Researcher: The target is an Asp23/Gls24 family envelope stress response protein from Actinomycetes.

Target sequence: MAEQPGKQQTATPADIVAEAVGSVPGVAGLHSGMFGEVGTYLPGRRVSGVRLSEGVTEVHVTLHFGAPVRQTAAQIRDVVATMVGGRVDVTVEDVVAPGYELDTEGSSRA

Starting nanobody, numbered sequentially along the chain: QVQLQESGGGLVQPGGSLRLSCAASGTLASISLLGWYRQAPGKERELVASITKSDLALYAESVEGRFTISRDNVKNTLYLQMNSLKPEDTAMYYCRDITRGSWGQGTQVTVSS

Modelled complex:
Amino acid sequence: MAEQPGKQQTATPADIVAEAVGSVPGVAGLHSGMFGEVGTYLPGRRVSGVRLSEGVTEVHVTLHFGAPVRQTAAQIRDVVATMVGGRVDVTVEDVVAPGYELDTEGSSRA
Amino acid sequence: QVQLQESGGGLVQPGGSLRLSCAASGTLASISLLGWYRQAPGKERELVASITKSDLALYAESVEGRFTISRDNVKNTLYLQMNSLKPEDTAMYYCRDITRGSWGQGTQVTVSS
Repeated sequence: MAEQPGKQQTATPADIVAEAVGSVPGVAGLHSGMFGEVGTYLPGRRVSGVRLSEGVTEVHVTLHFGAPVRQTAAQIRDVVATMVGGRVDVTVEDVVAPGYELDTEGSSRA
Repeated sequence: QVQLQESGGGLVQPGGSLRLSCAASGTLASISLLGWYRQAPGKERELVASITKSDLALYAESVEGRFTISRDNVKNTLYLQMNSLKPEDTAMYYCRDITRGSWGQGTQVTVSS
């Protein structure tokens, strides 16, 4: 069974939570925890930084330097709670400097 | 940033079908997370379906298998196809840019025999 480009596909809750969190201004990405322990296992793949339990969704993130930490975490919580309900726990694991990777190779990847 | 306008609501019999449309004033393809919400009388507004920029979709349990969210980035329109409608689907339906919090004005769906 193959996906078709441009067609809607049914995501798991972990998939859409991860994409939604990554879209919040100030979020650099999902973070899988210090030991890689935070994630959701799916057939043939893993969604990092999201763990779903009965009544609790855990989200772990890396933020951009300068992002207002408390405000960004609150926005993440609000977005996720709208989608899944229940309690949402947001953990900021790390902060990364803007343009950090540009210094090594002149890469435009931020 | 993007203004949203719903249409396609109306009165329909139980078991019927209806397709809601949400026209966007800006580029729909640039919106990271879109959704349809509904609010029944006396109830809180609830998420019905959502769709990501990469076309991953999630549905409320109460509508899974009956409703389909989709979007057309060429027409700048988000859709909600509602099949096998039930009286409990009666509500005001809103589209939303979930990441930025923007709402449409709503369109009424009434399912009555």

Modeller: None of these binders has been made or tested, so every structure and binding effect is a prediction.

Researcher: Is binding preserved, improved or reduced by S50Y, S54G and D55S in the nanobody's CDR2?

Modeller: Reduced, the prediction says. In the starting design, Ser54 hydrogen-bonds to the target's Glu19, Asp55 pairs its backbone with the target's Gln9, and Ser50 grazes the target's Ile16 and Met83. The mutant has no reliable bound arrangement. Losing the Ser54 hydroxyl or crowding in a tyrosine could each be responsible.

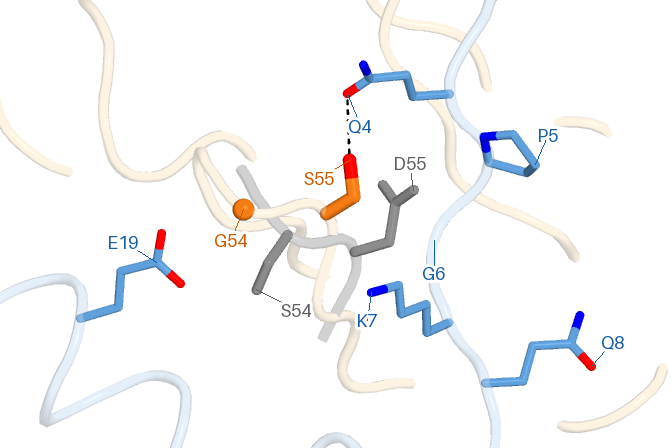
D55S and S54G near the target's Lys7, Gln8 and Glu19, with old side chains gray, new ones orange and target residues blue. Here and below, any dashes link polar atoms that lie close in one sampled model; the text follows the consensus of the predictions, so the two can differ.

Researcher: What affinity change is expected from S54N, D55F and L56P in the same loop?

Modeller: A predicted decrease, with no dependable placement on the target. Leu56 originally rests against the target's Gln9 and Ala11. Proline may distort that stretch of CDR2, and asparagine may not reproduce serine's bonds to Glu19, but the three effects can't be separated.

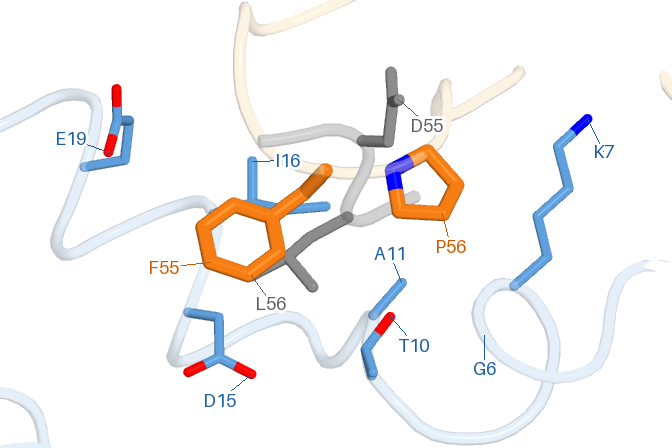
L56P and D55F near the target's Lys7, Ala11, Asp15 and Glu19.

Researcher: Does L56G alone weaken binding?

Modeller: No, predicted binding looks unaffected. Glycine gives up leucine's packing and only brushes the target's Ala11 and Ile16, so that side chain seems dispensable. The starting sequence remains the best design so far.

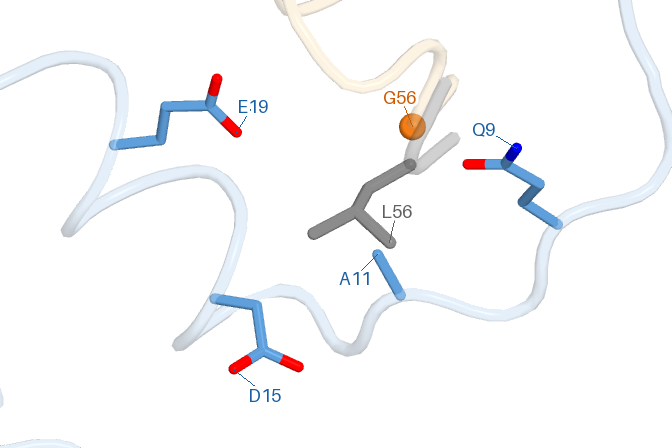
L56G with the target's Gln9, Ala11, Asp15 and Glu19.

Researcher: Does the A57P mutant, one residue along, retain less affinity than the best design so far?

Modeller: Yes, it is predicted to retain less. Ala57 lies against the target's Gln8 and forms backbone hydrogen bonds with its Gln9 and Ala11. Proline has no amide hydrogen to donate and restricts the backbone, which may be why no convincing complex emerges.

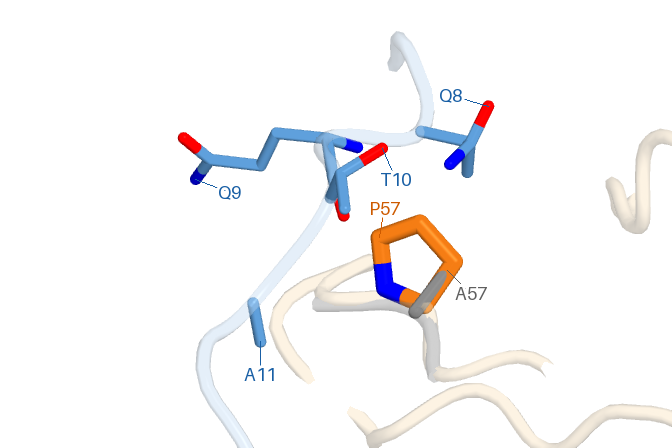
A57P, laid onto the earlier design's pose, beside the target's Gln8, Gln9 and Ala11.

Researcher: Is binding preserved, improved or reduced following S54L?

Modeller: Reduced in the model, and the nanobody's position becomes uncertain. Serine bonds to the target's Glu19 through both backbone and side chain. Leucine puts a bulky hydrocarbon beside that charged carboxylate, so I infer that the small hydrogen-bond donor matters.

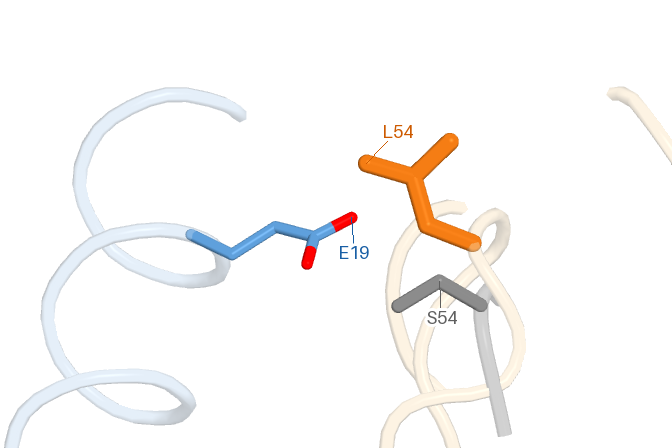
S54L beside the target's Glu19.

Researcher: What is the expected change for D55S and A57V together with I98F in CDR3?

Modeller: None to speak of in predicted affinity. Ser55 and Val57 lose the backbone bonds to the target's N-terminal stretch and only skim it. Phe98 packs against the target's Val79, which isoleucine hardly reached. Either the gain offsets the losses or none of these contacts counts for much. The mutations aren't kept.

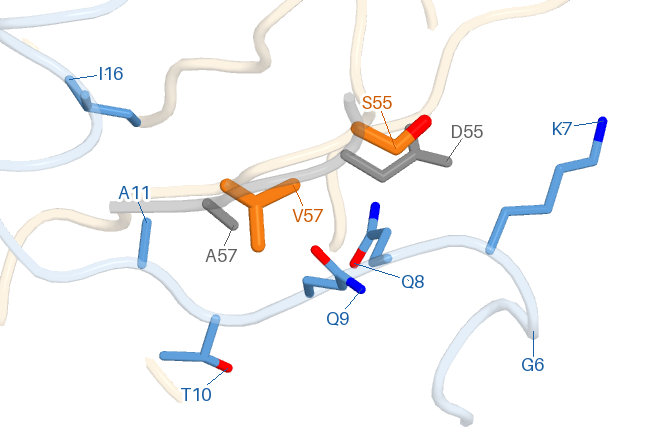
A57V and D55S along the target's Lys7 to Ala11, with its Ile16.

Researcher: Do K53R and L56M in CDR2, with R96Y in CDR3, weaken binding?

Modeller: No, computed binding is about level. Arg53, like lysine, scarcely meets the target's Glu19. Met56 keeps contact with the target's Ala11 and trades Gln9 for Asp15, while Tyr96 loses arginine's faint touch on Thr82. Two backbone bonds also go, from Ser54 to the target's Glu19 and from Thr99 to its Gln75. The contacts don't explain why that costs so little, and we stay with the starting design.

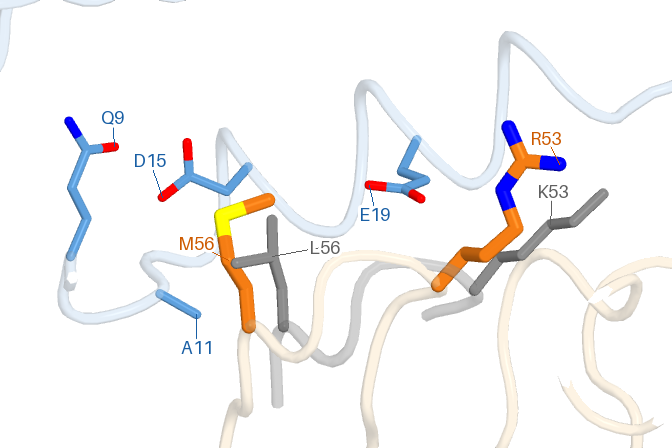
L56M and K53R near the target's Gln9, Ala11, Asp15 and Glu19.

Researcher: Does a mutant with L33I in CDR1, Y59D in CDR2 and I98Y in CDR3 retain less affinity?

Modeller: No, it is predicted to retain about the same. Leu33 reaches Ile16, Ala20 and Met83, a hydrophobic patch spanning two target helices, and isoleucine keeps the last two. Tyr98 adds packing on Met83, and Asp59 drops tyrosine's marginal contacts with the target's Gln8 and Thr10. The patch stays largely covered, which may explain the tie. These aren't carried forward either.

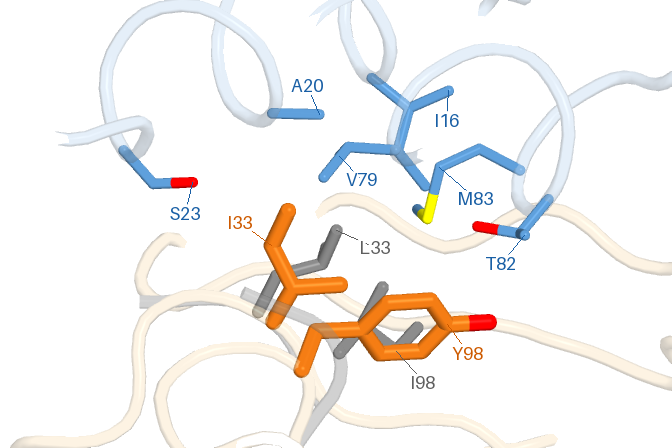
L33I and I98Y near the target's Ile16, Ala20, Val79 and Met83.

Researcher: Is binding preserved, improved or reduced with S32P in CDR1 plus T52V and L56G in CDR2?

Modeller: Greatly improved, according to the prediction, and this becomes the best design so far. Pro32 packs on the target's Ser23, where serine made a hydrogen bond. Val52 gives up threonine's bond to the target's Glu19, but still lies against Ile16 and Glu19 and now reaches Ala20. Gly56 just grazes Ile16. The nanobody also shifts, bringing its Leu58 onto the target's Met83.

Researcher: Why might losing hydrogen bonds help?

Modeller: Valine has threonine's shape with a methyl in place of the hydroxyl, which should suit a nonpolar helix face, and proline may stiffen CDR1. L56G alone was neutral, so I suspect the other two, though neither is isolated.

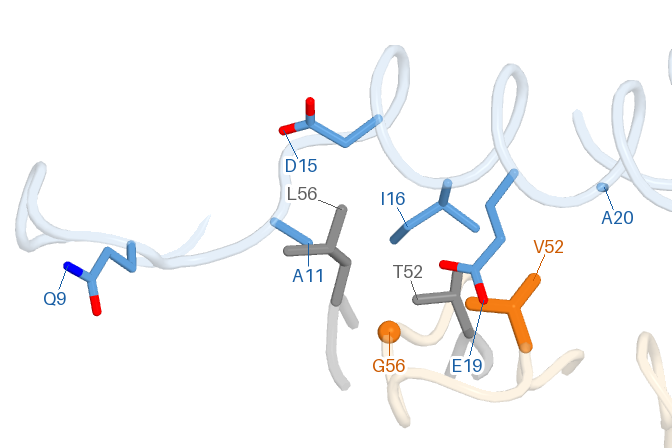
T52V and L56G near the target's Ala11, Ile16, Glu19 and Ala20.

Researcher: What affinity change is expected from adding A57S to that design?

Modeller: Essentially none is predicted. In the shifted arrangement, Ala57 has already lost its backbone pairing and makes only glancing contact with the target's Ile16. Serine does the same, its hydroxyl finding no steady partner on the target, so alanine stays.

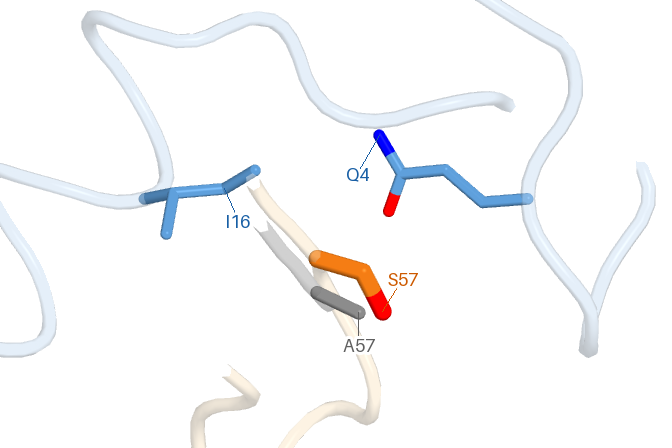
A57S with the target's Gln4 and Ile16.

Researcher: Does S54G on its own weaken binding?

Modeller: Yes, sharply in the prediction, leaving no trustworthy pose. Ser54 still makes both bonds to the target's Glu19 in the best design so far. Glycine removes the hydroxyl and may loosen the loop. Since leucine also did worse here, bulk alone is unlikely to be the issue, and the hydroxyl looks important.

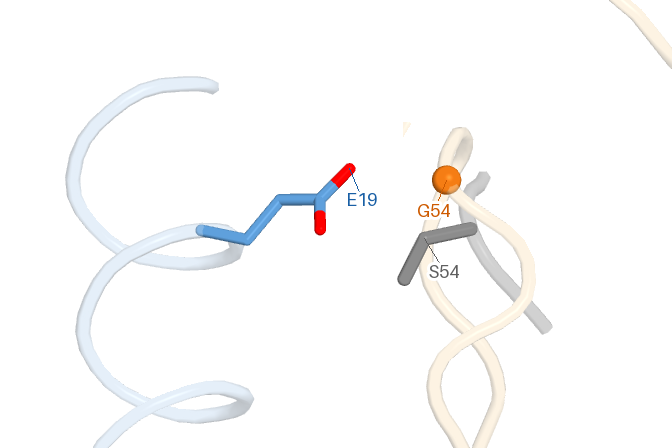
S54G beside the target's Glu19.

Researcher: Does a mutant with the reversions P32S and V52T, plus R100S in CDR3, retain less affinity?

Modeller: Yes, far less is predicted. Ser32 still sits against the target's Ser23, while Thr52 regains its bond to Glu19 but loses Ala20, and the nanobody shifts. Neither arginine nor serine at position 100 has a lasting target contact. That supports Pro32, Val52 or both as the source of the earlier gain, although R100S could act indirectly.

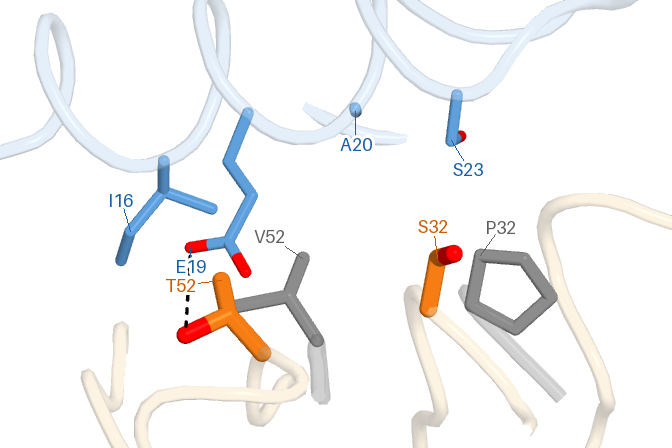
V52T and P32S near the target's Ile16, Glu19, Ala20 and Ser23.

Researcher: Is binding preserved, improved or reduced by L33F, A57G and I98M, one in each CDR?

Modeller: Heavily reduced in the model, with no well-defined complex. Leu33 fits against the target's Ala20 and Met83, whereas Ala57 and Ile98 have only fringe contacts with its Ile16 and Val79. A rigid aromatic ring may be too large for leucine's place, but the other mutations could contribute.

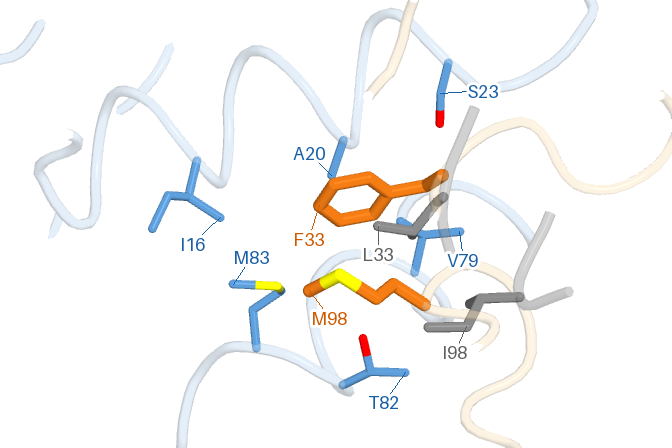
L33F and I98M near the target's Ala20, Val79 and Met83.

Researcher: What is the expected affinity change for L33T, V52T and G56P?

Modeller: A large predicted decrease, again without a credible pose. Leu33 and Val52 both cover the target's Ala20, and threonines would bring two hydroxyls to that nonpolar surface. Gly56 has little contact to lose, but proline could reshape CDR2. Any of these might be the cause.

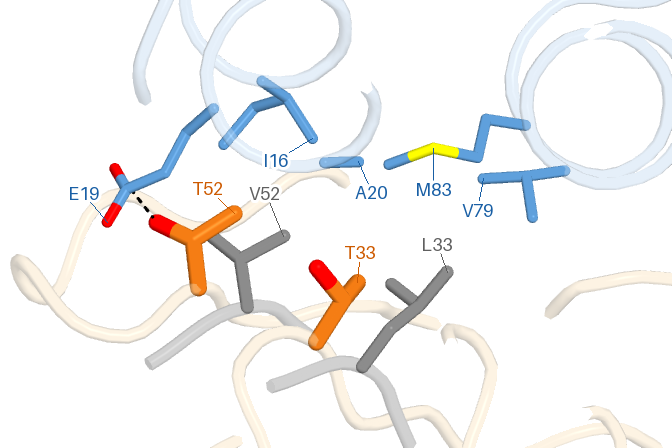
V52T and L33T near the target's Ile16, Glu19, Ala20 and Met83.

Researcher: Do L33V, S50L and S54E weaken binding?

Modeller: Yes, predicted binding falls steeply. The shorter Val33 keeps the target's Ala20 but misses Met83, although Leu50 packs on Ile16 and Met83 where serine made little contact. Glu54 loses the bonds to the target's Glu19, plausibly through charge repulsion, and only brushes its Lys7. The nanobody moves, losing the backbone bonds from Lys53 to Glu19 and Thr99 to Gln75, along with Leu58's packing on the target's Pro13. The added packing at position 50 apparently can't compensate.

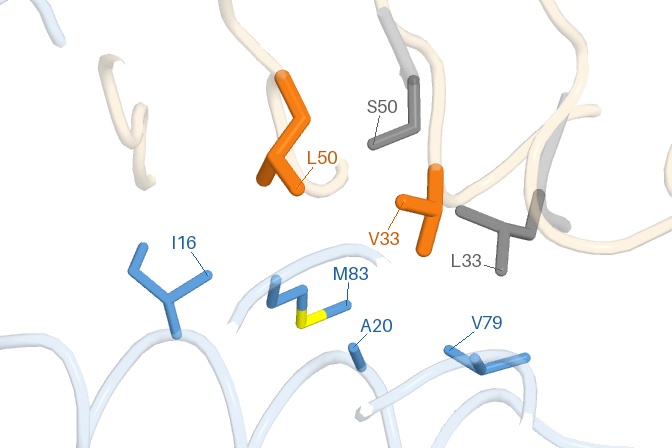
L33V and S50L near the target's Ile16, Ala20, Val79 and Met83.

Researcher: Does the T99I mutant, in CDR3, retain less affinity than the best design so far?

Modeller: No, it is predicted to hold much more, and it is kept. Threonine offers a backbone hydrogen bond to the target's Gln75. Isoleucine preserves that bond and adds packing against the target's Val24 and Pro25, in a loop, and Val79, on a helix. This single mutation seems to fill a hydrophobic niche that threonine leaves open.

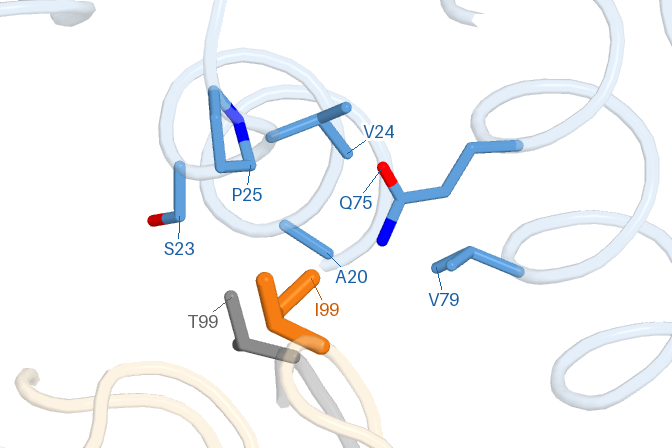
T99I among the target's Val24, Pro25, Gln75 and Val79.

Researcher: Which design is best overall?

Modeller: The one carrying S32P, T52V, L56G and T99I. Its predicted binding is far better than the starting design's, and its interface is modelled with confidence.

Final sequence: QVQLQESGGGLVQPGGSLRLSCAASGTLASIPLLGWYRQAPGKERELVASIVKSDGALYAESVEGRFTISRDNVKNTLYLQMNSLKPEDTAMYYCRDIIRGSWGQGTQVTVSS

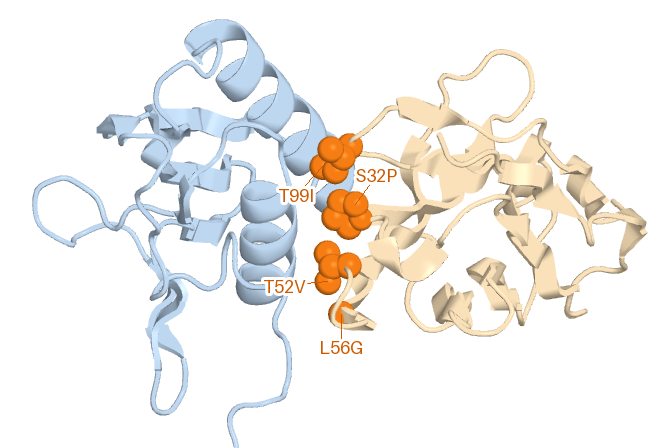
The whole final complex, with the target pale blue, the binder pale orange and side chains that differ from the start as orange spheres.

Researcher: So what does this target want from a binder?

Modeller: The predictions favor nonpolar cover across two helices, with a polar anchor beside it. The binder's Val52, Leu33 and Leu58 together cover the target's Pro13, Ile16, Ala20 and Met83. Pro32 rests on the target's Ser23, and the framework's Tyr37 and Leu47 on its Thr82. The binder's position 99 does best with the aliphatic isoleucine, reaching Val24, Pro25 and Val79 while its backbone bonds to Gln75. The anchor is the target's Glu19, held by the binder's Ser54 and the backbone of Lys53.

The predictions argue against replacing Ser54, since every mutant that does so fares worse. They also disfavor proline at 57 in the starting arrangement and, less certainly because other mutations come along, proline at 56, threonine back at 52, and aromatic, polar or shorter side chains at 33. Position 56 seems to need no side chain at all.